A phenylalanine on a β-strand stands out among the glutamines, threonines and serines at this site on the target, a bacterial carboxypeptidase family protein (the sequence may be just one domain of it). The binder is a nanobody, and both chains are numbered sequentially, without an antibody numbering scheme. Every structure and effect on binding described here is a computer model's presumably reasonable estimate, and none has been measured.

Target sequence: MKMKLVDSNSKKPLANTRMQLQIKGKNSGFLTLTTDPKGEFTLDDKYKNQQMTASVNGMQSQWTTISENATIQIASRQSVMEKMK

Starting nanobody: EVQLVESGGGLVQPGGSLRLSCAASGRSLSLYIMAWFRQAPGQEREFVAGINSGGGFTLYADSVRGRFTNSRDNSKNTLYLQMNSLRAEDTAVYYCAAMPADKGFFNGDESDLDYWGQGTLVTVSS

In silico complex, binder last:
């Protein structure tokens, strides 16, 4: 399954970004991934319909259902600072 | 190569608390997924708790969930296990263990852990 990591404020893809994922449900655990130049990553189909959360530089996403074309939204420190202008 | 040394084991009454420490040397703990395992006499070693390299994601065996807290202080290169509401069945040798953070998916399988401490004995007895 292919999914995408985006900045929750700007909605731009977070390309080439190292992230930590936690997966809960039938197959629970955690791993480290790096998104590709399009901000995309893949997970094994056995995790379909389970929940995932991502952590990047201390920022954590909301829990997201694992499915084809699912999108993880995470705030970057830079985009948060830009919103506070 | 990372070296791991556990401490903080001892004798405690049922309902009591202990905090175990796992001091790492040779490499930064920030490079590793860390876990605690335990082995009671006559039993196979079992998973207790895991924590990712960033410290925000944890995994617990059902038998300890709500009573044990796994944490890490990367500035002190040390992993901790806070054990509360201890029971006689928690009596075991406790081991800390590590695997590289990017090795793959960790779900509590001891075969994935590459580095192990010597263990520290916890005895829960009245």

That phenylalanine is the target's F30. At the start, the nanobody's CDR2 loop lies against the target's Q20 and Q22, while CDR3 runs along the stretch from S28 to T32. Each trial alters the running best, initially the starting nanobody, and is compared with it. Substitutions are always in the binder.

Trial 1. In CDR2, the binder's F57 lies across the target's Q20, L21, Q22, F30, T53 and S55. What does F57->I do?

Result: It is predicted to impair binding severely, and the model cannot place the nanobody reliably. A branched isoleucine probably cannot cover this broad strand surface as a flat ring does.

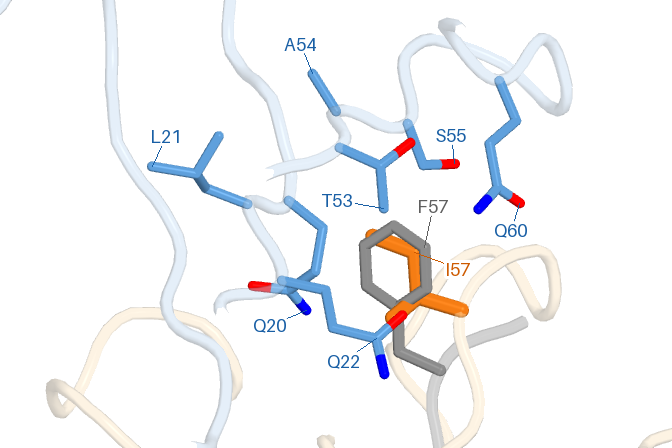
F57->I near the target's Q20, Q22 and S55, with the old side chain gray, the new one orange and target residues blue. These views use one predicted model apiece and draw its polar contacts as dashes; some don't hold up in repeat predictions, and the text doesn't count them.

Trial 2. The backbone of the binder's G54, in CDR2, hydrogen-bonds to the target's Q20. How does G54->D fare?

Result: It outperforms the start in silico and becomes the running best. D54 only grazes the target's Q20 and S55, and the binder's N52 loses its hydrogen bond to Q20, so the contacts do not explain the gain.

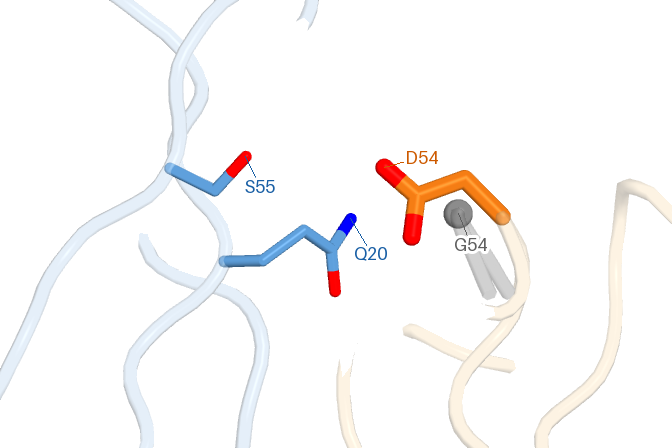
G54->D beside the target's Q20 and S55.

Trial 3. The binder's I51, in CDR2, just brushes the target's F30, while F57 spans the strands around Q20 and Q22. What follows from I51->F/F57->P?

Result: The pair underperforms badly in silico, with no dependable binding position. Proline removes the ring and constrains the backbone, a plausible cause, though the bulkier residue at 51 may contribute.

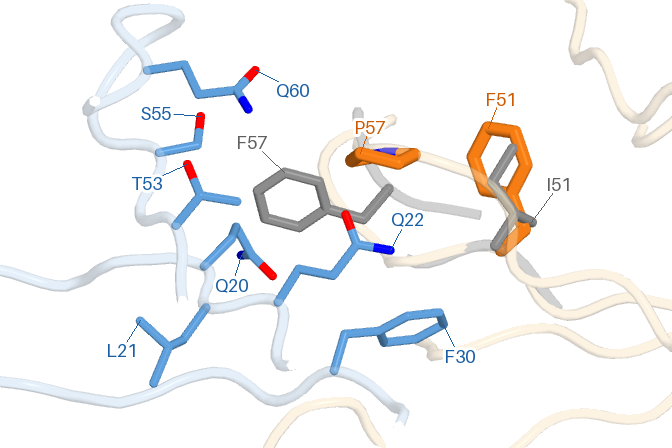
I51->F/F57->P overlaid on the earlier design's pose, near the target's Q20, Q22 and F30.

Trial 4. Also in CDR2, the binder's L59 lightly touches the target's S28, G29 and F30, and I51 skims F30. What about I51->F/L59->A?

Result: Predicted binding is greatly impaired, and the arrangement of the complex is uncertain. Enlarging one side chain while shrinking another may disturb how CDR2 sits, but their effects cannot be separated.

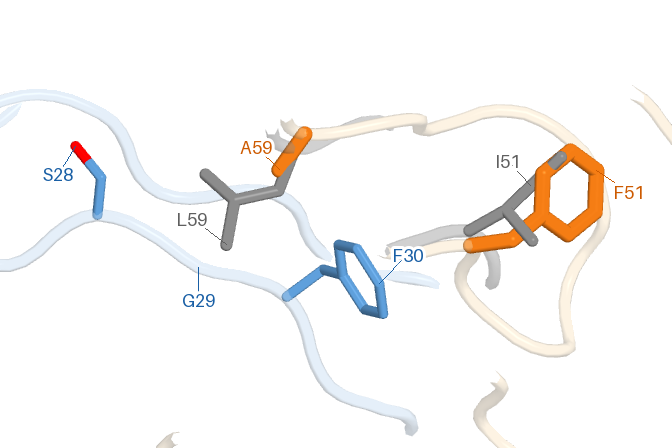
I51->F/L59->A laid onto the earlier design's pose, by the target's S28, G29 and F30.

Trial 5. In CDR3, the binder's F106 rests on the target's F30 and shares a backbone-to-backbone hydrogen bond with it, while I51 is at that residue's fringe. How does I51->F/F106->Y compare?

Result: It underperforms by a wide margin in silico. Y106 keeps both interactions, F51 stays peripheral, and the binder's D54, F57 and L59 even gain contacts with the target's Q20, Q60 and F30, respectively. These contacts do not account for the loss. I51->F is common to three poor variants, which makes it suspect, although it is never tested alone.

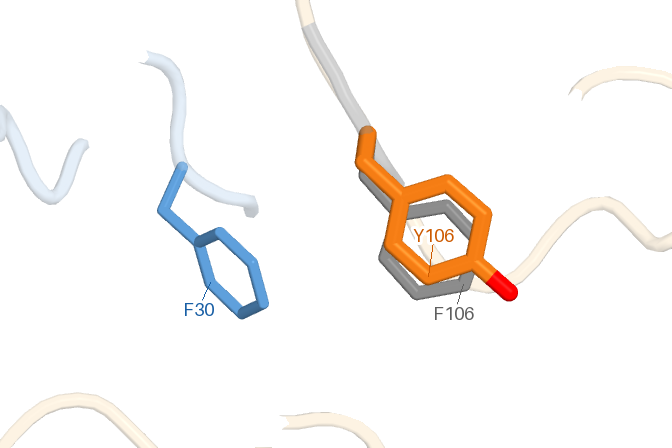
F106->Y against the target's F30.

Trial 6. The binder's L59 and, in CDR3, N107 both skim the target's S28 and G29, with L59 also reaching F30. What is the effect of L59->I/N107->T?

Result: A large impairment of binding is predicted, and no trustworthy complex emerges. Both new side chains branch close to the backbone, which might fit poorly here, but either could be responsible.

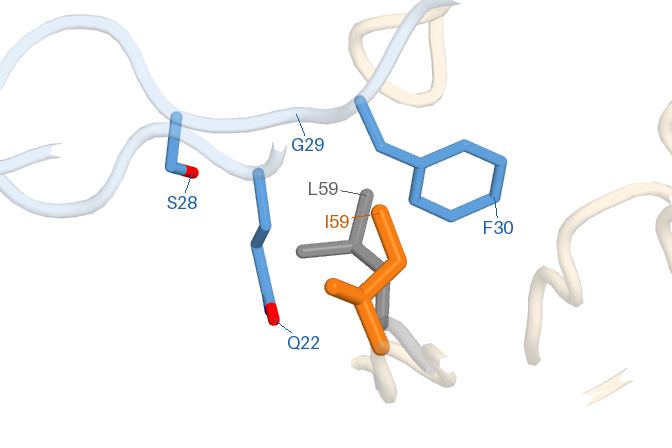
L59->I near the target's Q22, S28, G29 and F30.

Trial 7. The binder's I33, in CDR1, and F106 both press against the target's F30, and F106 also bonds to its backbone. What happens with I33->V/F106->I?

Result: In silico, the variant underperforms heavily. V33 still meets F30, but I106 loses the backbone bond and shifts to the target's N27, S28, G29 and L31. The binder's F105 loses contact with the target's I23, S28 and G29. This suggests a displaced CDR3, for which a restored bond from the binder's N52 to Q20 and added L59 contacts do not compensate.

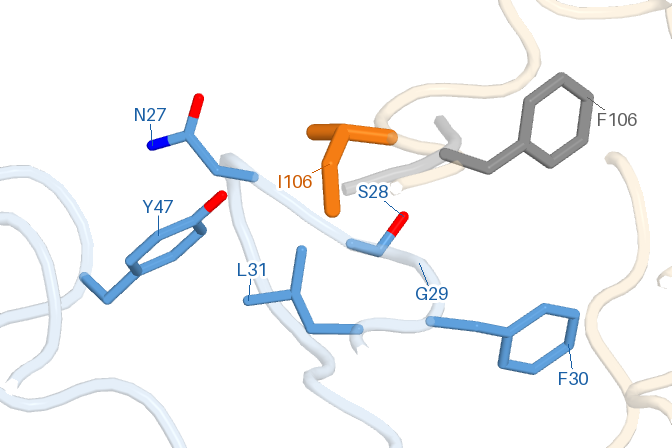
F106->I among the target's N27 to L31 and Y47.

Trial 8. The binder's F57 covers the target's Q20 to Q22, F30, T53 and S55. Where does F57->L lead?

Result: The substitution is predicted to impair binding sharply, leaving the nanobody's placement in doubt. Leucine is hydrophobic too, so the ring's shape and area probably matter.

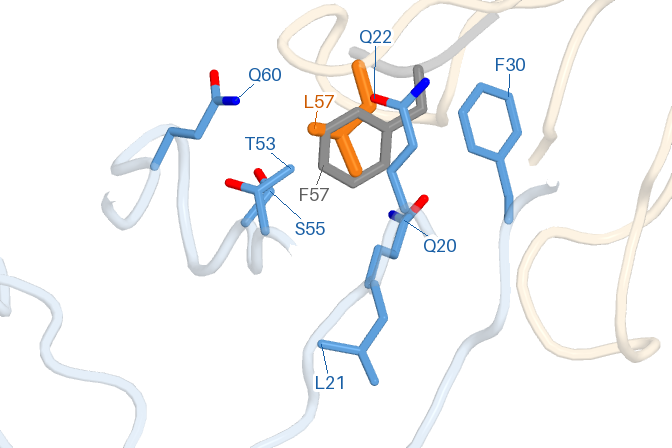
F57->L facing the target's Q20, Q22, F30 and S55.

Trial 9. The binder's S53, in CDR2, hydrogen-bonds to the target's Q20, and the backbone of A101, in CDR3, to the target's T32. What does S53->E/A101->Y do?

Result: The pair is predicted to improve binding and is carried forward. E53 forms a salt bridge with the target's R18 and hydrogen-bonds to Q20 and T32. Y101 hydrogen-bonds to R18 and lies against R18 and T32, while the binder's D54 gains a hydrogen bond to Q20. Engaging the arginine with both an opposite charge and an aromatic ring is a likely reason, though neither substitution can be credited alone.

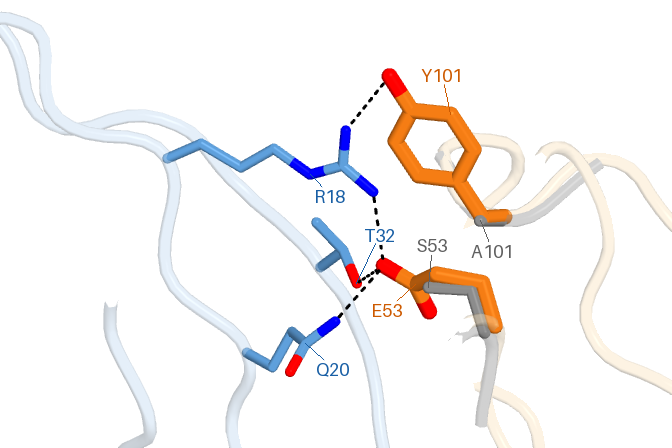
S53->E/A101->Y with the target's R18, Q20 and T32.

Trial 10. In CDR3, the binder's F105 nestles among the target's I23, S28, G29, F30, L31 and Y47, whereas I51 hardly reaches F30. How does I51->N/F105->G perform?

Result: It falls far behind the running best in silico. G105 only grazes F30 and L31, and N51 remains marginal, although the binder's L59 settles onto F30. Emptying a largely hydrophobic niche is probably the main cost.

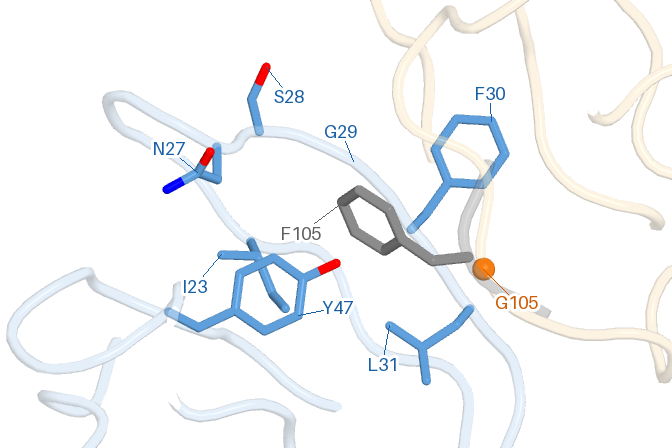
F105->G amid the target's I23, F30, L31 and Y47.

Trial 11. The binder's F57 lies over the target's Q20, Q22 and their neighbors, and D102, in CDR3, brushes the target's T32. What comes of F57->H/D102->Q?

Result: Binding is predicted to be strongly impaired. H57 hydrogen-bonds to the target's Q22, S55 and Q20 backbone but no longer lies against its L21 or T53, and Q102 makes no lasting contact. The new polar bonds may not repay the lost coverage, though the change at 102 could also matter.

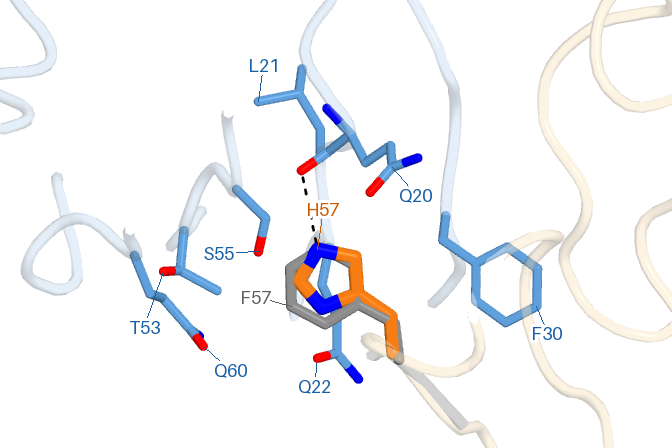
F57->H by the target's Q20, Q22, F30 and S55.

Trial 12. The binder's I33 leans on the target's F30, and D54 hydrogen-bonds to the target's Q20. What is the outcome of I33->S/D54->T?

Result: This variant outperforms the running best in silico and replaces it. S33 still touches F30, and T54 rests against Q20 without the hydrogen bond. The binder's E53, F57 and L59 gain close contact with the target's T32, Q60 and G29, respectively. The loops may be seating more snugly, but the contribution of each substitution is unknown.

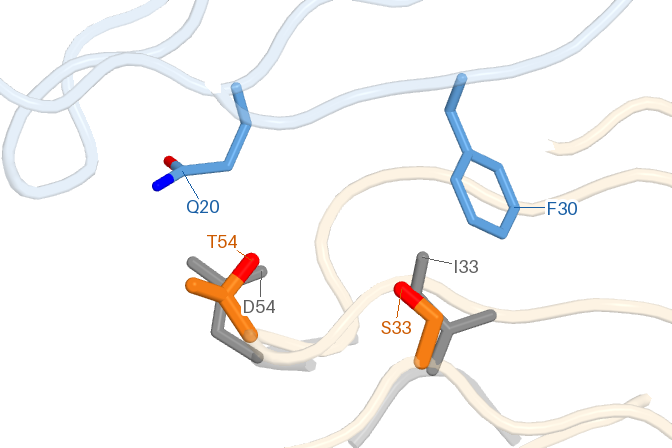
I33->S/D54->T near the target's F30 and Q20.

Trial 13. The binder's I51 is at the edge of the target's F30, which F106 holds through both ring and backbone. What about I51->W/F106->A?

Result: The model predicts a major impairment of binding and finds no convincing placement. Alanine gives up the contact between rings, and tryptophan may crowd CDR2.

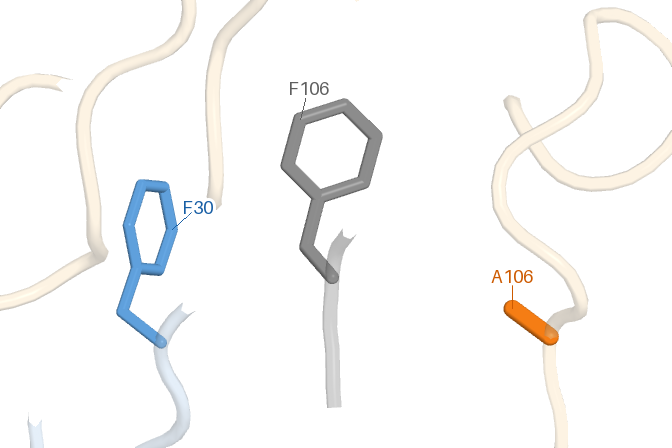
F106->A superimposed on the earlier design's pose, beside the target's F30.

Trial 14. The binder's L59 now sits against the target's S28 and G29, and F106 against F30. How does L59->Y/F106->H fare?

Result: The pair underperforms markedly in silico. Y59 merely brushes F30, H106 loses the backbone bond and only skims G29, and the binder's E53 loses its hydrogen bond to Q20. A ring at 106 does not seem sufficient, at least alongside a larger residue at 59.

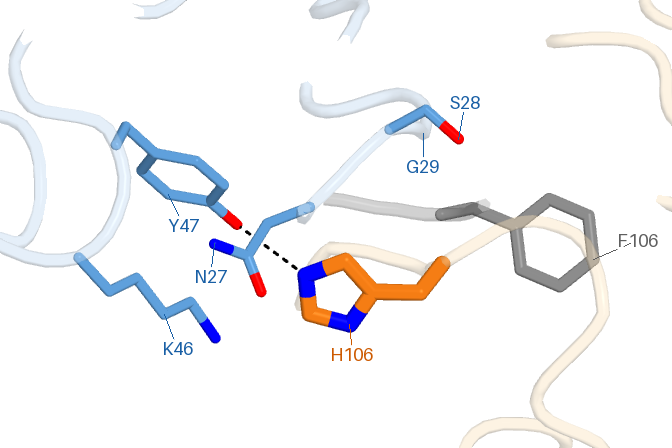
F106->H near the target's N27, S28, G29, K46 and Y47, with the old binder laid onto the new pose.

Trial 15. The binder's L59 covers the target's S28 and G29. What does L59->A do by itself?

Result: It is predicted to impair binding greatly. A59 has no persistent contact with the target, so leucine's reach probably matters. Glycine has no side chain, which leaves G29's backbone open for a leucine to lie against.

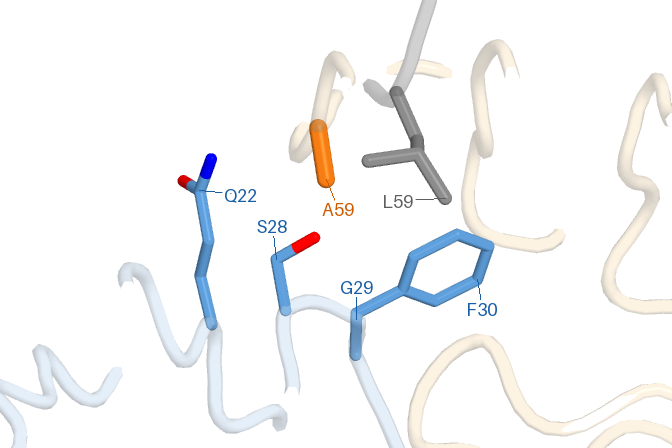
L59->A opposite the target's Q22, S28, G29 and F30.

Trial 16. In the running best, the binder's F57 reaches the target's Q60 as well as Q20 to Q22, F30, T53 and S55. How does F57->L perform in this setting?

Result: It underperforms in silico, though less drastically than in trial 8. L57 retains the target's Q20 to Q22 and F30 but misses its T53, S55 and Q60. The improved surroundings may cushion the loss of the ring.

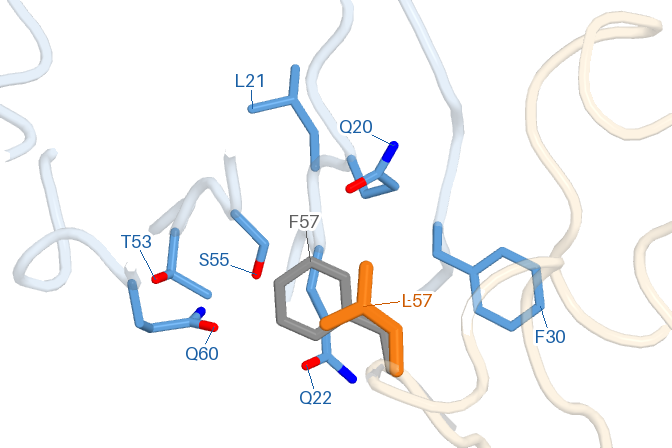
F57->L with the target's Q20, Q22, F30, T53, S55 and Q60.

Trial 17. The binder's S33 and F106 both touch the target's F30. What follows from S33->K/F106->I?

Result: Predicted binding is severely impaired, and the complex cannot be modelled with confidence. A long, charged lysine may fit poorly beside F30, and isoleucine at 106 was also part of a large loss in trial 7.

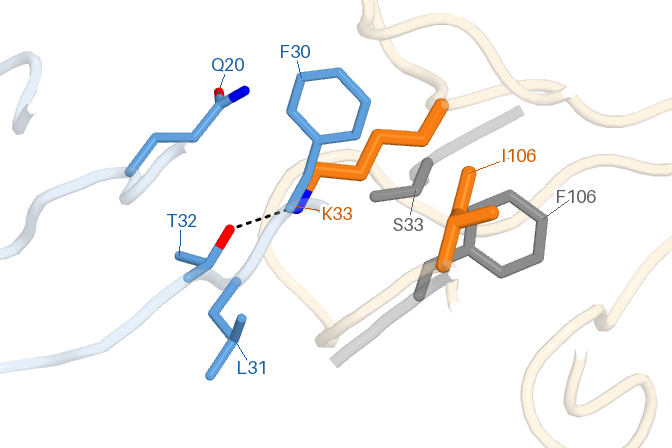
S33->K/F106->I around the target's Q20, F30, L31 and T32.

Trial 18. The binder's G50, in CDR2, grazes the target's F30, and L59 lies on the target's S28 and G29. What is the effect of G50->H/L59->S?

Result: The variant underperforms substantially in silico, with no reliable binding arrangement. Serine probably lacks reach, as alanine did, and histidine may not fit where glycine stood.

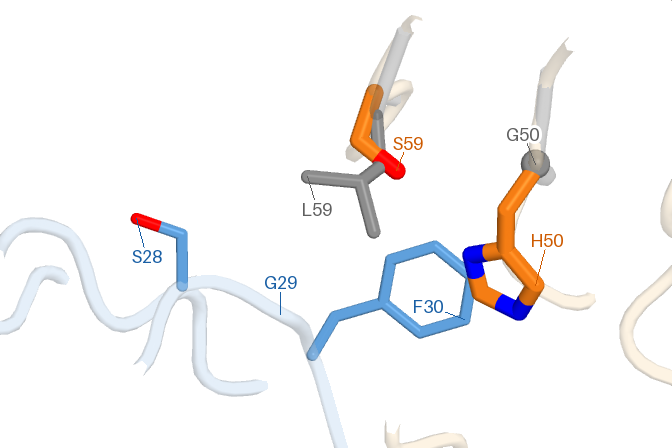
G50->H/L59->S placed on the earlier design's pose, by the target's S28, G29 and F30.

The overall best is the design from trial 12, which carries I33->S/S53->E/G54->T/A101->Y. It far outperforms the start in silico, and its interface is predicted with confidence.

Final nanobody: EVQLVESGGGLVQPGGSLRLSCAASGRSLSLYSMAWFRQAPGQEREFVAGINETGGFTLYADSVRGRFTNSRDNSKNTLYLQMNSLRAEDTAVYYCAAMPYDKGFFNGDESDLDYWGQGTLVTVSS

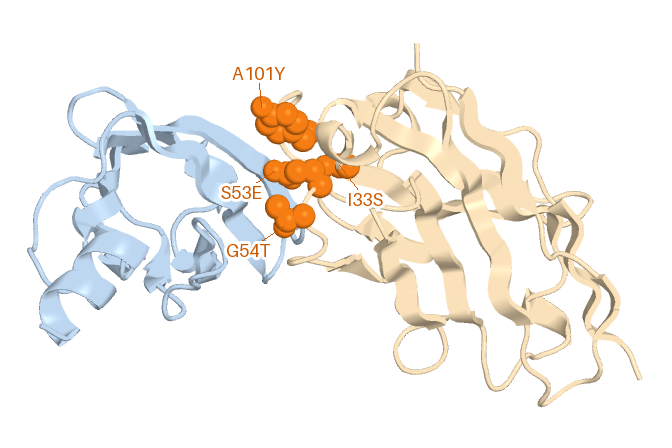
The whole final complex, with the target pale blue, the binder pale orange and side chains that differ from the start as orange spheres.

Against this target, the predictions favor a binder that surrounds F30 with three phenylalanines. The binder's F57 spreads over the strands bearing Q20 and Q22, F105 fills the niche by I23, L31 and Y47, and F106 meets F30 with both ring and backbone. Leucine at 59 supplies the reach to the target's S28 and G29, and the backbone of the binder's T58 bonds to Q22. At the polar edge, the models favor glutamate at 53 together with tyrosine at 101 to engage the target's R18 and T32, and a small serine at 33 together with threonine at 54.

The predictions argue against an aliphatic residue at 57 or a shorter one at 59. With less certainty, because these changes come only in pairs, they also discourage replacing F105, F106 or I51, putting histidine or proline at 57, and adding a long or bulky side chain at 33 or 50.